Student: The target is a DsrE family protein from Desulfurella: MSKAKVVIILVNQNVDVVKTGILFGSNASKYNWFDDVKFFLMGESENTILGNDELINTLKELEAIACKFVAKEKGIDQIYKEKGFKLEYIGEPLSNLINNGYVPMVF

The starting antibody Fv, numbered sequentially along each chain, is: VH: EVQLVESGGGLVQPGGSLRLSCAASGFTDSSYNDHWVRQAPGKGLEWVAKINSGGSITYYADSVKGRFTISADTSKNTAYLQMNSLRAEDTAVYYCSRGDRLKNFGYFQYWGQGTLVTVSS VL: DIQMTQSPSSLSASVGDRVTITCRASQDISIWLAWYQQKPGKAPKLLIYSSKKLQSGVPSRFSGSRSGTDFTLTISSLQPEDFATYYCQQEFESEGYTFGQGTKVEIK

Predicted structure:
């Protein structure tokens, strides 16, 4: 019997909510609560983390990907490149994860 | 069993045109990226172009922008590379590659066997 | 453009040797690096993705590691079928993928 697969979508401007999503997804991965855990940033969270290098590094270790469209609209895409944080156009990939049974959890 | 098969290579004069095809079979995913990667004789690998499965996102290497066009026909599960204004430096084996866009955003997971394009007077 | 500087350009080794190939990125690319093996007349074959994850069907003697912008492919005990050219490739920038120049591993 396979376990669920989860995609953690970090959107919030409130850094404490973002941290809660990271903690949940990180623990879920560590303790094998799910068959897979993925992390995307999409929205205000993309500004939110720029003030906190520890969060940036934690998210990079979790293989998190931020939305390139949002980063370009906010004028922060070059900052992400300089910090080595991967950007992608994630709309269709996220939709395909959900269509393939990934449960979205938004923080 | 997944498979990618390139076709359409050959000998062409400078300034000429050629169209490459990449037929895919055995893939079950509906979300993928198709790429062309080339290798000049005795040289390394050079990425050329990318198209997503929906056809809405394309990217090109600077060396081919304005001359090459990548396209896809999803009903035939086939990607194409239209090469115009060919130059001697375009001489290479052209590989197509497909990656599962679901989990793969940047590496070349599956490869065809390549088709040779020779641009020579 | 993110440039990938691969070294050495070639090396000679014997069956059973430990072989190390390095690749340096011109900027921070996090974990986003792949390694490929190519034999003469054949298409490249993916070995490693995300700097250290082994592609399905690749022998465990292959491993990848990262220190900052320096990436290493290691073959722990070289086998006859491992004589090939190896390429690194950055997975970080999807609008301009780049490869290292290659490392040819030859029999000594």
């Amino acid at each position: 019997m396979s376990k669920a697969k989860v995609v953690i979508i970090l959107v919030n401007q409130n850094v404490d909510v973002v941290k809660t999503g990271i903690l949940f997804g990180s623990n879920a991965s560590k303790y094998n609560w799910f068959d897979d855990v993925k992390f995307f940033l999409m929205g205000e969270s993309e500004n939110t983390i720029l003030g906190n290098d520890e969060l940036i590094n934690t998210l990079k270790e979790l293989e998190a990907i931020a939305c390139k469209f949002v980063a370009k609209e906010k004028g922060i895409d070059q900052i992400y490149k300089e910090k080595g944080f991967k950007l992608e156009y994630i709309g269709e990939p996220l939709s395909n994860l959900i269509n393939n049974g990934y449960v979205p959890m938004v923080f | 069993e997944v498979q990618l098969v390139e076709s359409g290579g050959g000998l062409v004069q400078p300034g000429g045109s050629l169209r490459l095809s990449c037929a895919a079979s055995g893939f079950t995913d509906s979300s993928y990226n198709d790429h062309w990667v080339r290798q000049a004789p005795g040289k390394g690998l050079e990425w050329v172009a990318k198209i997503n499965s929906g056809g809405s996102i394309t990217y090109y290497a600077d060396s081919v922008k304005g001359r090459f066009t990548i396209s896809a026909d999803t009903s035939k599960n086939t990607a194409y590379l239209q090469m115009n204004s060919l130059r001697a430096e375009d001489t290479a084996v052209y590989y197509c590659s497909r990656g599962d866009r679901l989990k793969n955003f940047g590496y070349f997971q599956y490869w065809g066997q390549g088709t040779l394009v020779t641009v020579s007077s | 453009d993110i440039q990938m500087t691969q070294s050495p350009s070639s090396l000679s080794a014997s069956v059973g040797d430990r072989v190390t190939i390095t690749c340096r990125a011109s900027q921070d690319i996090s974990i986003w690096l792949a390694w490929y093996q190519q034999k003469p007349g054949k298409a490249p074959k993916l070995l490693i993705y995300s700097s250290k994850k082994l592609q399905s069907g690749v022998p465990s003697r292959f491993s990848g590691s990262r220190s900052g912008t320096d990436f290493t492919l290691t073959i722990s005990s070289l086998q006859p079928e491992d004589f090939a050219t190896y390429y690194c490739q950055q997975e970080f920038e999807s609008e301009g993928y780049t490869f290292g120049q290659g490392t040819k591993v030859e029999i000594k």

Tutor: All structures and binding effects here are computed rather than measured, so they may be mistaken.

Student: The first round is light D28Q, in CDR-L1. What does the aspartate do?

Tutor: It forms a salt bridge with target Lys60 and rests against Gly84. Replacing it brings a large predicted loss. Glutamine only grazes Gly84 and is uncharged, so the missing bridge probably matters. The starting design remains the parent.

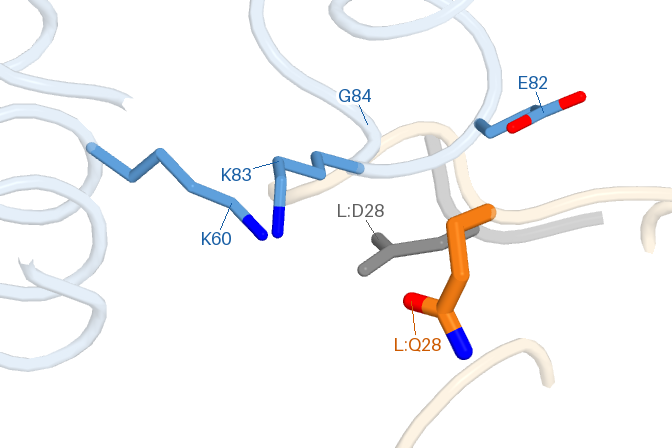
Light D28Q near target Lys60 and Gly84, with the old side chain gray, the new one orange and target residues blue. These views use one predicted model apiece and draw its polar contacts as dashes; only those that persist from model to model count as bonds in the text.

Student: What about heavy R101S + light S94V, one in each CDR3?

Tutor: Heavy Arg101 pairs with target Glu92 and touches Pro93, while light Ser94 hydrogen-bonds to target Lys68 and Glu88. The prediction is essentially unchanged, so the parent stays. The new serine bonds to target Asn96, and light Glu93 finds target Lys81, perhaps offsetting the lost contacts.

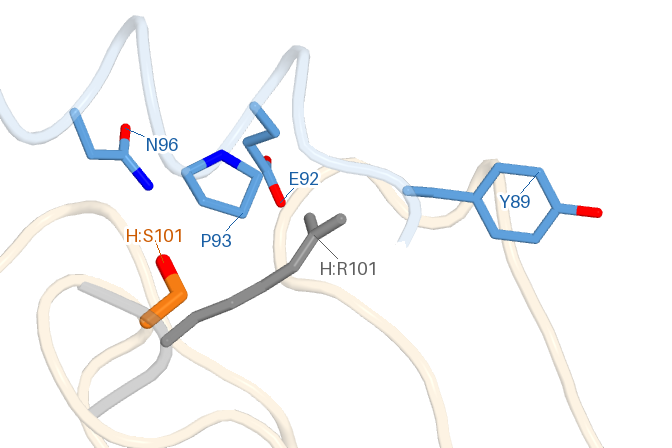
Heavy R101S with target Glu92, Pro93 and Asn96.

Student: And light W32F + F92V?

Tutor: Light Trp32, in CDR-L1, covers target Glu63, Ile65 and Lys86. Light Phe92, in CDR-L3, lies against target Lys81, Gly84, Phe85 and Lys86. The predicted loss is large, and no reliable pose emerges. Shrinking both may leave this patch poorly filled.

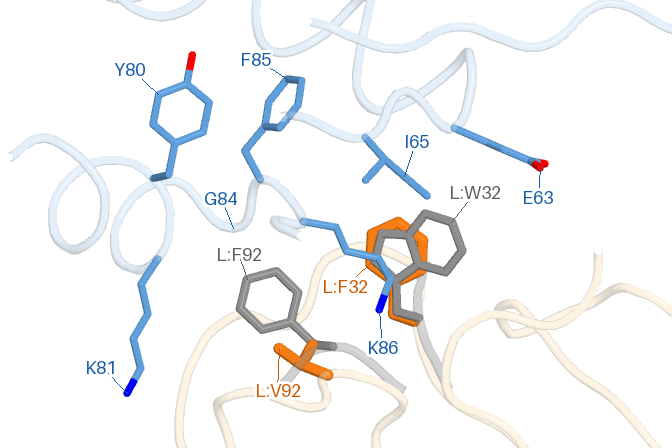
Light W32F + F92V on the parent's pose, near target Ile65, Phe85 and Lys86.

Student: How about heavy S31N + S53T?

Tutor: Heavy Ser31, in CDR-H1, hydrogen-bonds to target Asn96, and heavy Ser53, in CDR-H2, brushes target Glu92. The prediction holds level, and neither edit is kept. Both replacements are polar and make much the same contacts.

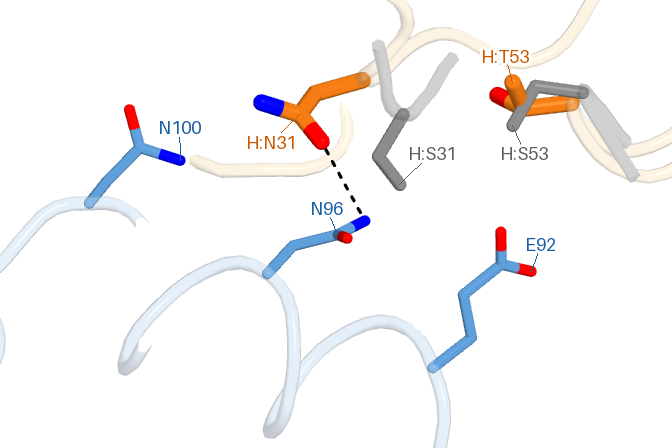
Heavy S31N + S53T with target Glu92 and Asn96.

Student: Next is heavy F105T + light S30Y.

Tutor: Heavy Phe105, in CDR-H3, sits against target Phe40, Ile65, Glu88 and Pro93. Light Ser30, in CDR-L1, skims target Lys60 and Gly84. A large predicted loss follows. Tyrosine bonds to the target's Lys60 backbone, but threonine hardly reaches anything. Uncovering that largely hydrophobic patch is the likelier cause, though the edits come together.

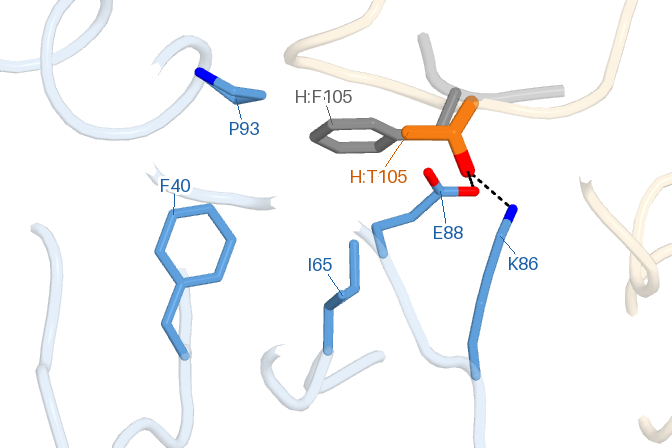
Heavy F105T with target Phe40, Ile65 and Pro93.

Student: What happens with heavy N52S + light S30A?

Tutor: Heavy Asn52, in CDR-H2, hydrogen-bonds to target Glu92, and light Ser30 has only its glancing contacts. This is a predicted gain, and it becomes the parent. Alanine packs against target Lys60. Heavy Ser52 keeps the Glu92 bond, joined by heavy Gly54 and Ser56, while heavy Arg101 loses its salt bridge. A smaller residue may let the loop settle around the carboxylate.

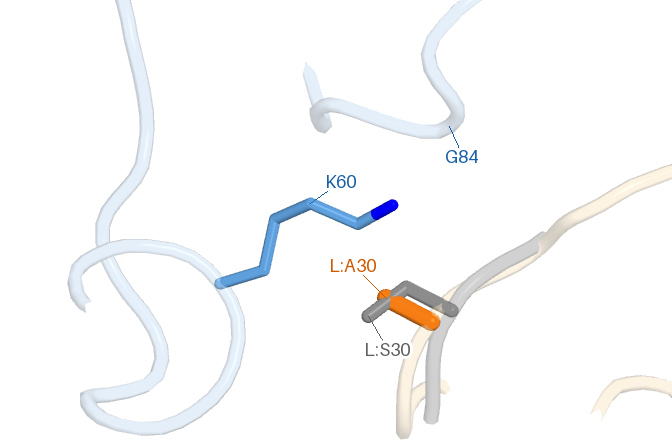
Light S30A with target Lys60 and Gly84.

Student: Then heavy G54R + light F92Q?

Tutor: The backbone of heavy Gly54 bonds to target Glu92, and light Phe92 covers target Gly84 through Lys86. The pair produces a large predicted loss, with no dependable pose. Arginine might crowd the loop, or glutamine might replace the ring poorly.

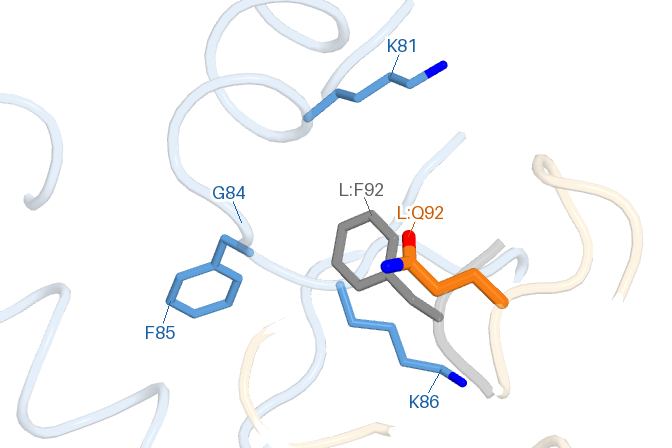
Light F92Q on the parent's pose, near target Gly84, Phe85 and Lys86.

Student: And light F92Y + S94A?

Tutor: These change that same ring and the serine that bonds to target Lys68 and Glu88. Again the predicted loss is large and the pose uncertain. Valine at light 94 was tolerated in an earlier pair, which casts suspicion on the tyrosine's added hydroxyl without proving it responsible.

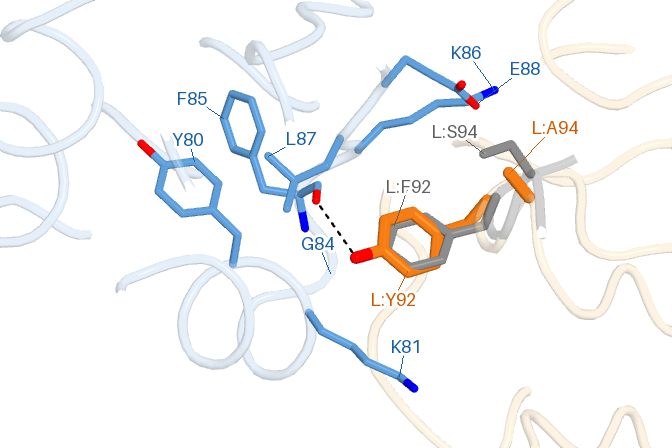
Light F92Y + S94A with target Phe85, Lys86 and Glu88.

Student: What does light A30S do alone?

Tutor: It restores serine where alanine packs against target Lys60. The result is a plain predicted loss. Serine makes only faint contact, so the methyl group probably suits the lysine's hydrocarbon stem better. Alanine thus earns some credit of its own, and stays.

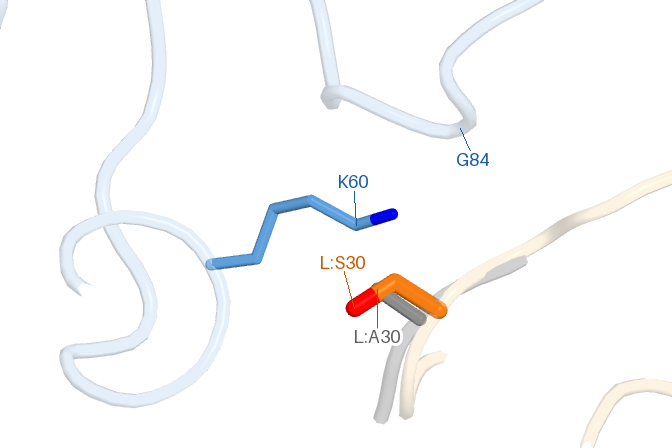
Light A30S with target Lys60 and Gly84.

Student: How does light W32Q + F92T fare?

Tutor: Both rings flank target Lys86, with the tryptophan also touching Glu63 and Ile65. Their replacement gives a large predicted loss and no trustworthy pose. Smaller polar groups presumably cannot supply the same broad packing.

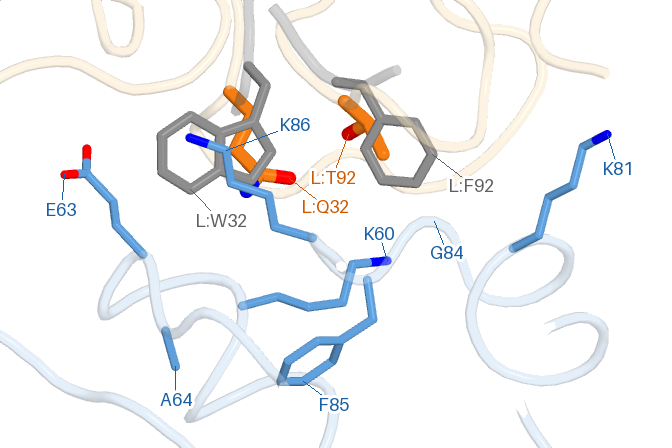
Light W32Q + F92T with target Glu63, Phe85 and Lys86.

Student: What about heavy G54D + S56G?

Tutor: Both original residues hydrogen-bond to target Glu92. There is no real predicted change, and the parent stands. Aspartate puts like charge beside Glu92 and glycine makes no steady contact, but heavy Arg101 regains its salt bridge, which may compensate.

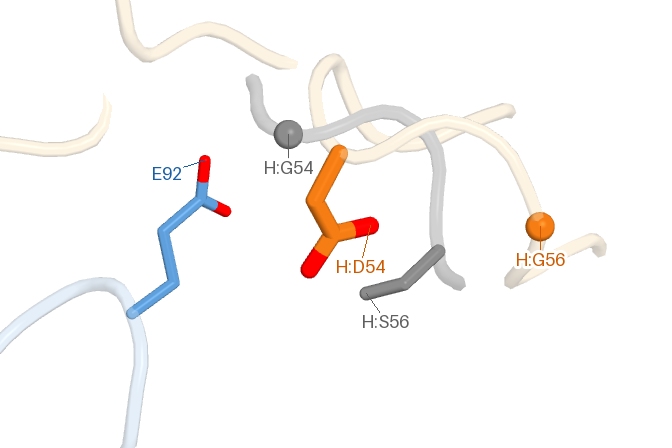
Heavy G54D + S56G with target Glu92.

Student: And light I31N, in CDR-L1?

Tutor: The isoleucine leans on target Glu63. Here comes a predicted gain, which is carried forward. Asparagine hydrogen-bonds to target Glu61, and light Ser50 picks up target Glu63. A polar amide likely suits this acidic edge better than a hydrocarbon does.

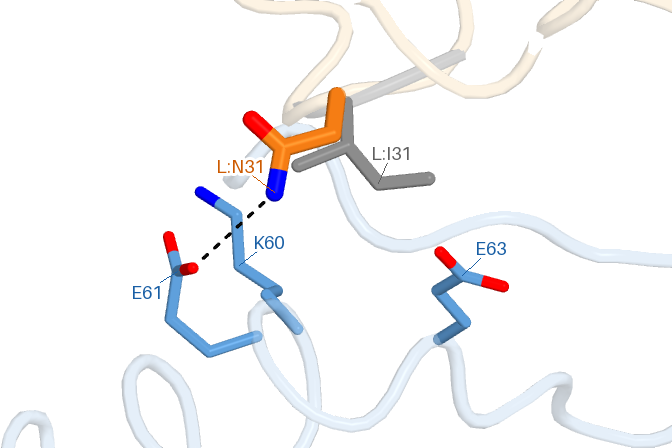
Light I31N with target Glu61 and Glu63.

Student: Next, heavy S53G + light D28E?

Tutor: Heavy Ser53 now hydrogen-bonds to target Glu92, while light Asp28 contacts target Lys60 and Gly84. Together the edits yield a plain predicted loss. Glutamate keeps the salt bridge but leaves Gly84, and glycine gives up the Glu92 bonds. Either could be responsible.

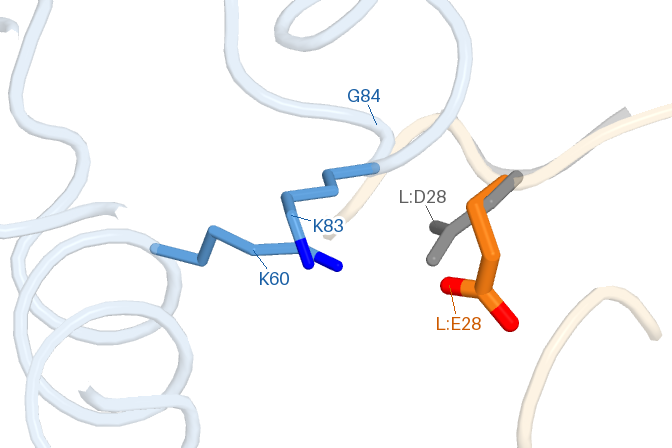
Light D28E with target Lys60 and Gly84.

Student: What of heavy N33Y + R101Q?

Tutor: Heavy Asn33, in CDR-H1, has no steady target contact, and heavy Arg101 currently bonds to target Asn100. The pair scores a predicted gain and becomes the parent. Glutamine bonds to target Glu92 and Asn96 and packs against Pro93, which tyrosine just grazes. That suggests glutamine contributes more, though neither is tested alone. Light Asn31 loses its bond to target Glu61.

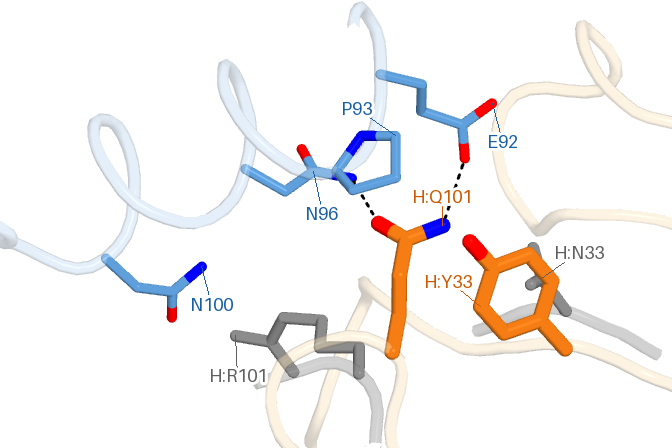
Heavy N33Y + R101Q with target Glu92, Pro93 and Asn96.

Student: And heavy S52H + L102F?

Tutor: Heavy Ser52 bonds to target Glu92. Heavy Leu102, in CDR-H3, nestles against target Asn96, Leu97 and Asn100, its backbone bonding to Lys38. The predicted loss is large. Phenylalanine retains only the Leu97 and Asn100 contacts, and heavy positions 52, 54 and 56 stop bonding to Glu92. Either residue may be too bulky.

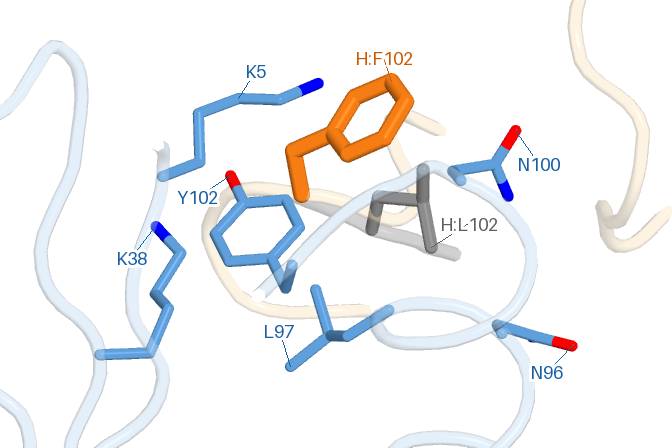
Heavy L102F with target Lys38, Asn96, Leu97 and Asn100.

Student: How about heavy S52N + light F92W?

Tutor: The serine bonds to target Glu92, and the phenylalanine spans target Lys81 and Gly84 through Lys86. This is a plain predicted loss. Tryptophan covers the same residues and asparagine still bonds to Glu92, but heavy Gly54 and Ser56 let go. That fits a preference for serine at heavy 52, without clearing the tryptophan.

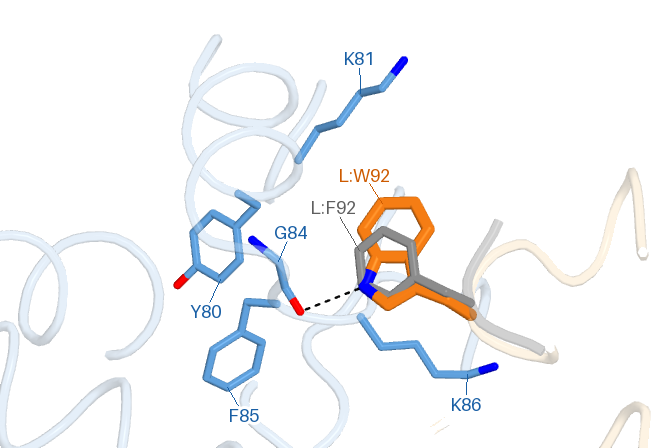
Light F92W with target Lys81, Gly84, Phe85 and Lys86.

Student: And heavy S56N + Q101K?

Tutor: Both original residues bond to target Glu92, and the glutamine also reaches Asn96 and Pro93. A plain predicted loss results. Lysine forms a salt bridge with Glu92, but asparagine makes no steady contact and heavy Ser52 and Gly54 lose their bonds. The bridge apparently cannot replace that network.

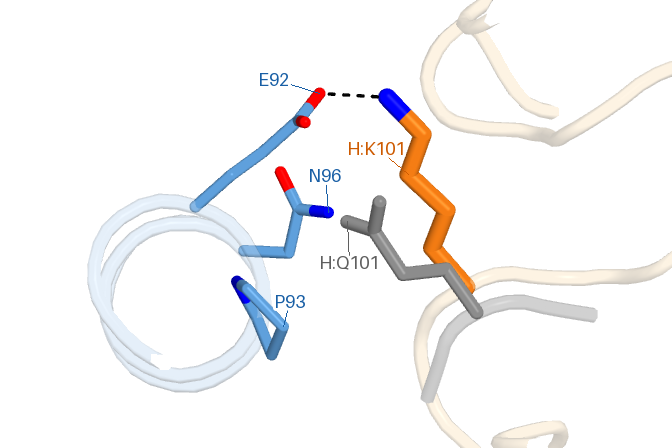
Heavy Q101K with target Glu92, Pro93 and Asn96.

Student: Which design is best overall?

Tutor: The one carrying heavy N33Y + N52S + R101Q and light S30A + I31N, a large predicted gain over the start with a confidently modelled interface: VH: EVQLVESGGGLVQPGGSLRLSCAASGFTDSSYYDHWVRQAPGKGLEWVAKISSGGSITYYADSVKGRFTISADTSKNTAYLQMNSLRAEDTAVYYCSRGDQLKNFGYFQYWGQGTLVTVSS VL: DIQMTQSPSSLSASVGDRVTITCRASQDIANWLAWYQQKPGKAPKLLIYSSKKLQSGVPSRFSGSRSGTDFTLTISSLQPEDFATYYCQQEFESEGYTFGQGTKVEIK

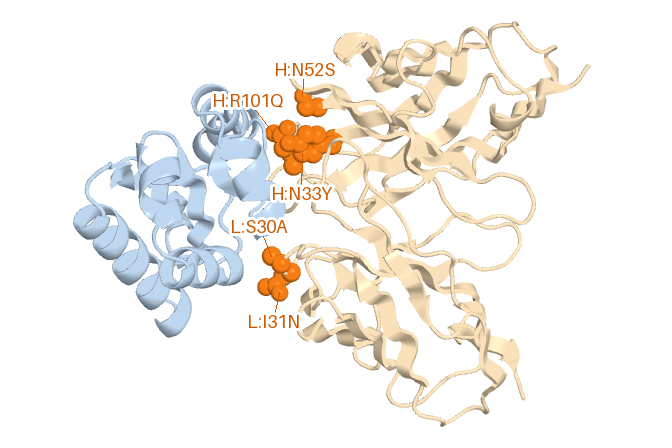
The final complex, with the target pale blue, the binder pale orange and the changed side chains as orange spheres.

Student: What does this target want from a binder?

Tutor: The predictions favor small hydrogen-bonding residues around target Glu92: serines at heavy 52, 53 and 56 and glycine at 54, supported by glutamine at heavy 101. A salt bridge to Glu92 appears optional.

They also favor broad packing from light Trp32 and Phe92 around target Lys86, heavy Phe105 against target Ile65 and Pro93, and heavy Leu102 against target Leu97. That evidence comes from paired edits, but every variant changing light Phe92 does worse.

Near target Lys60, the preference is for aspartate at light 28 and alanine at light 30, with polar asparagine at light 31 beside the target's glutamates. The predictions argue against neutralizing light Asp28, shrinking the aromatic residues or putting bulk at heavy 52.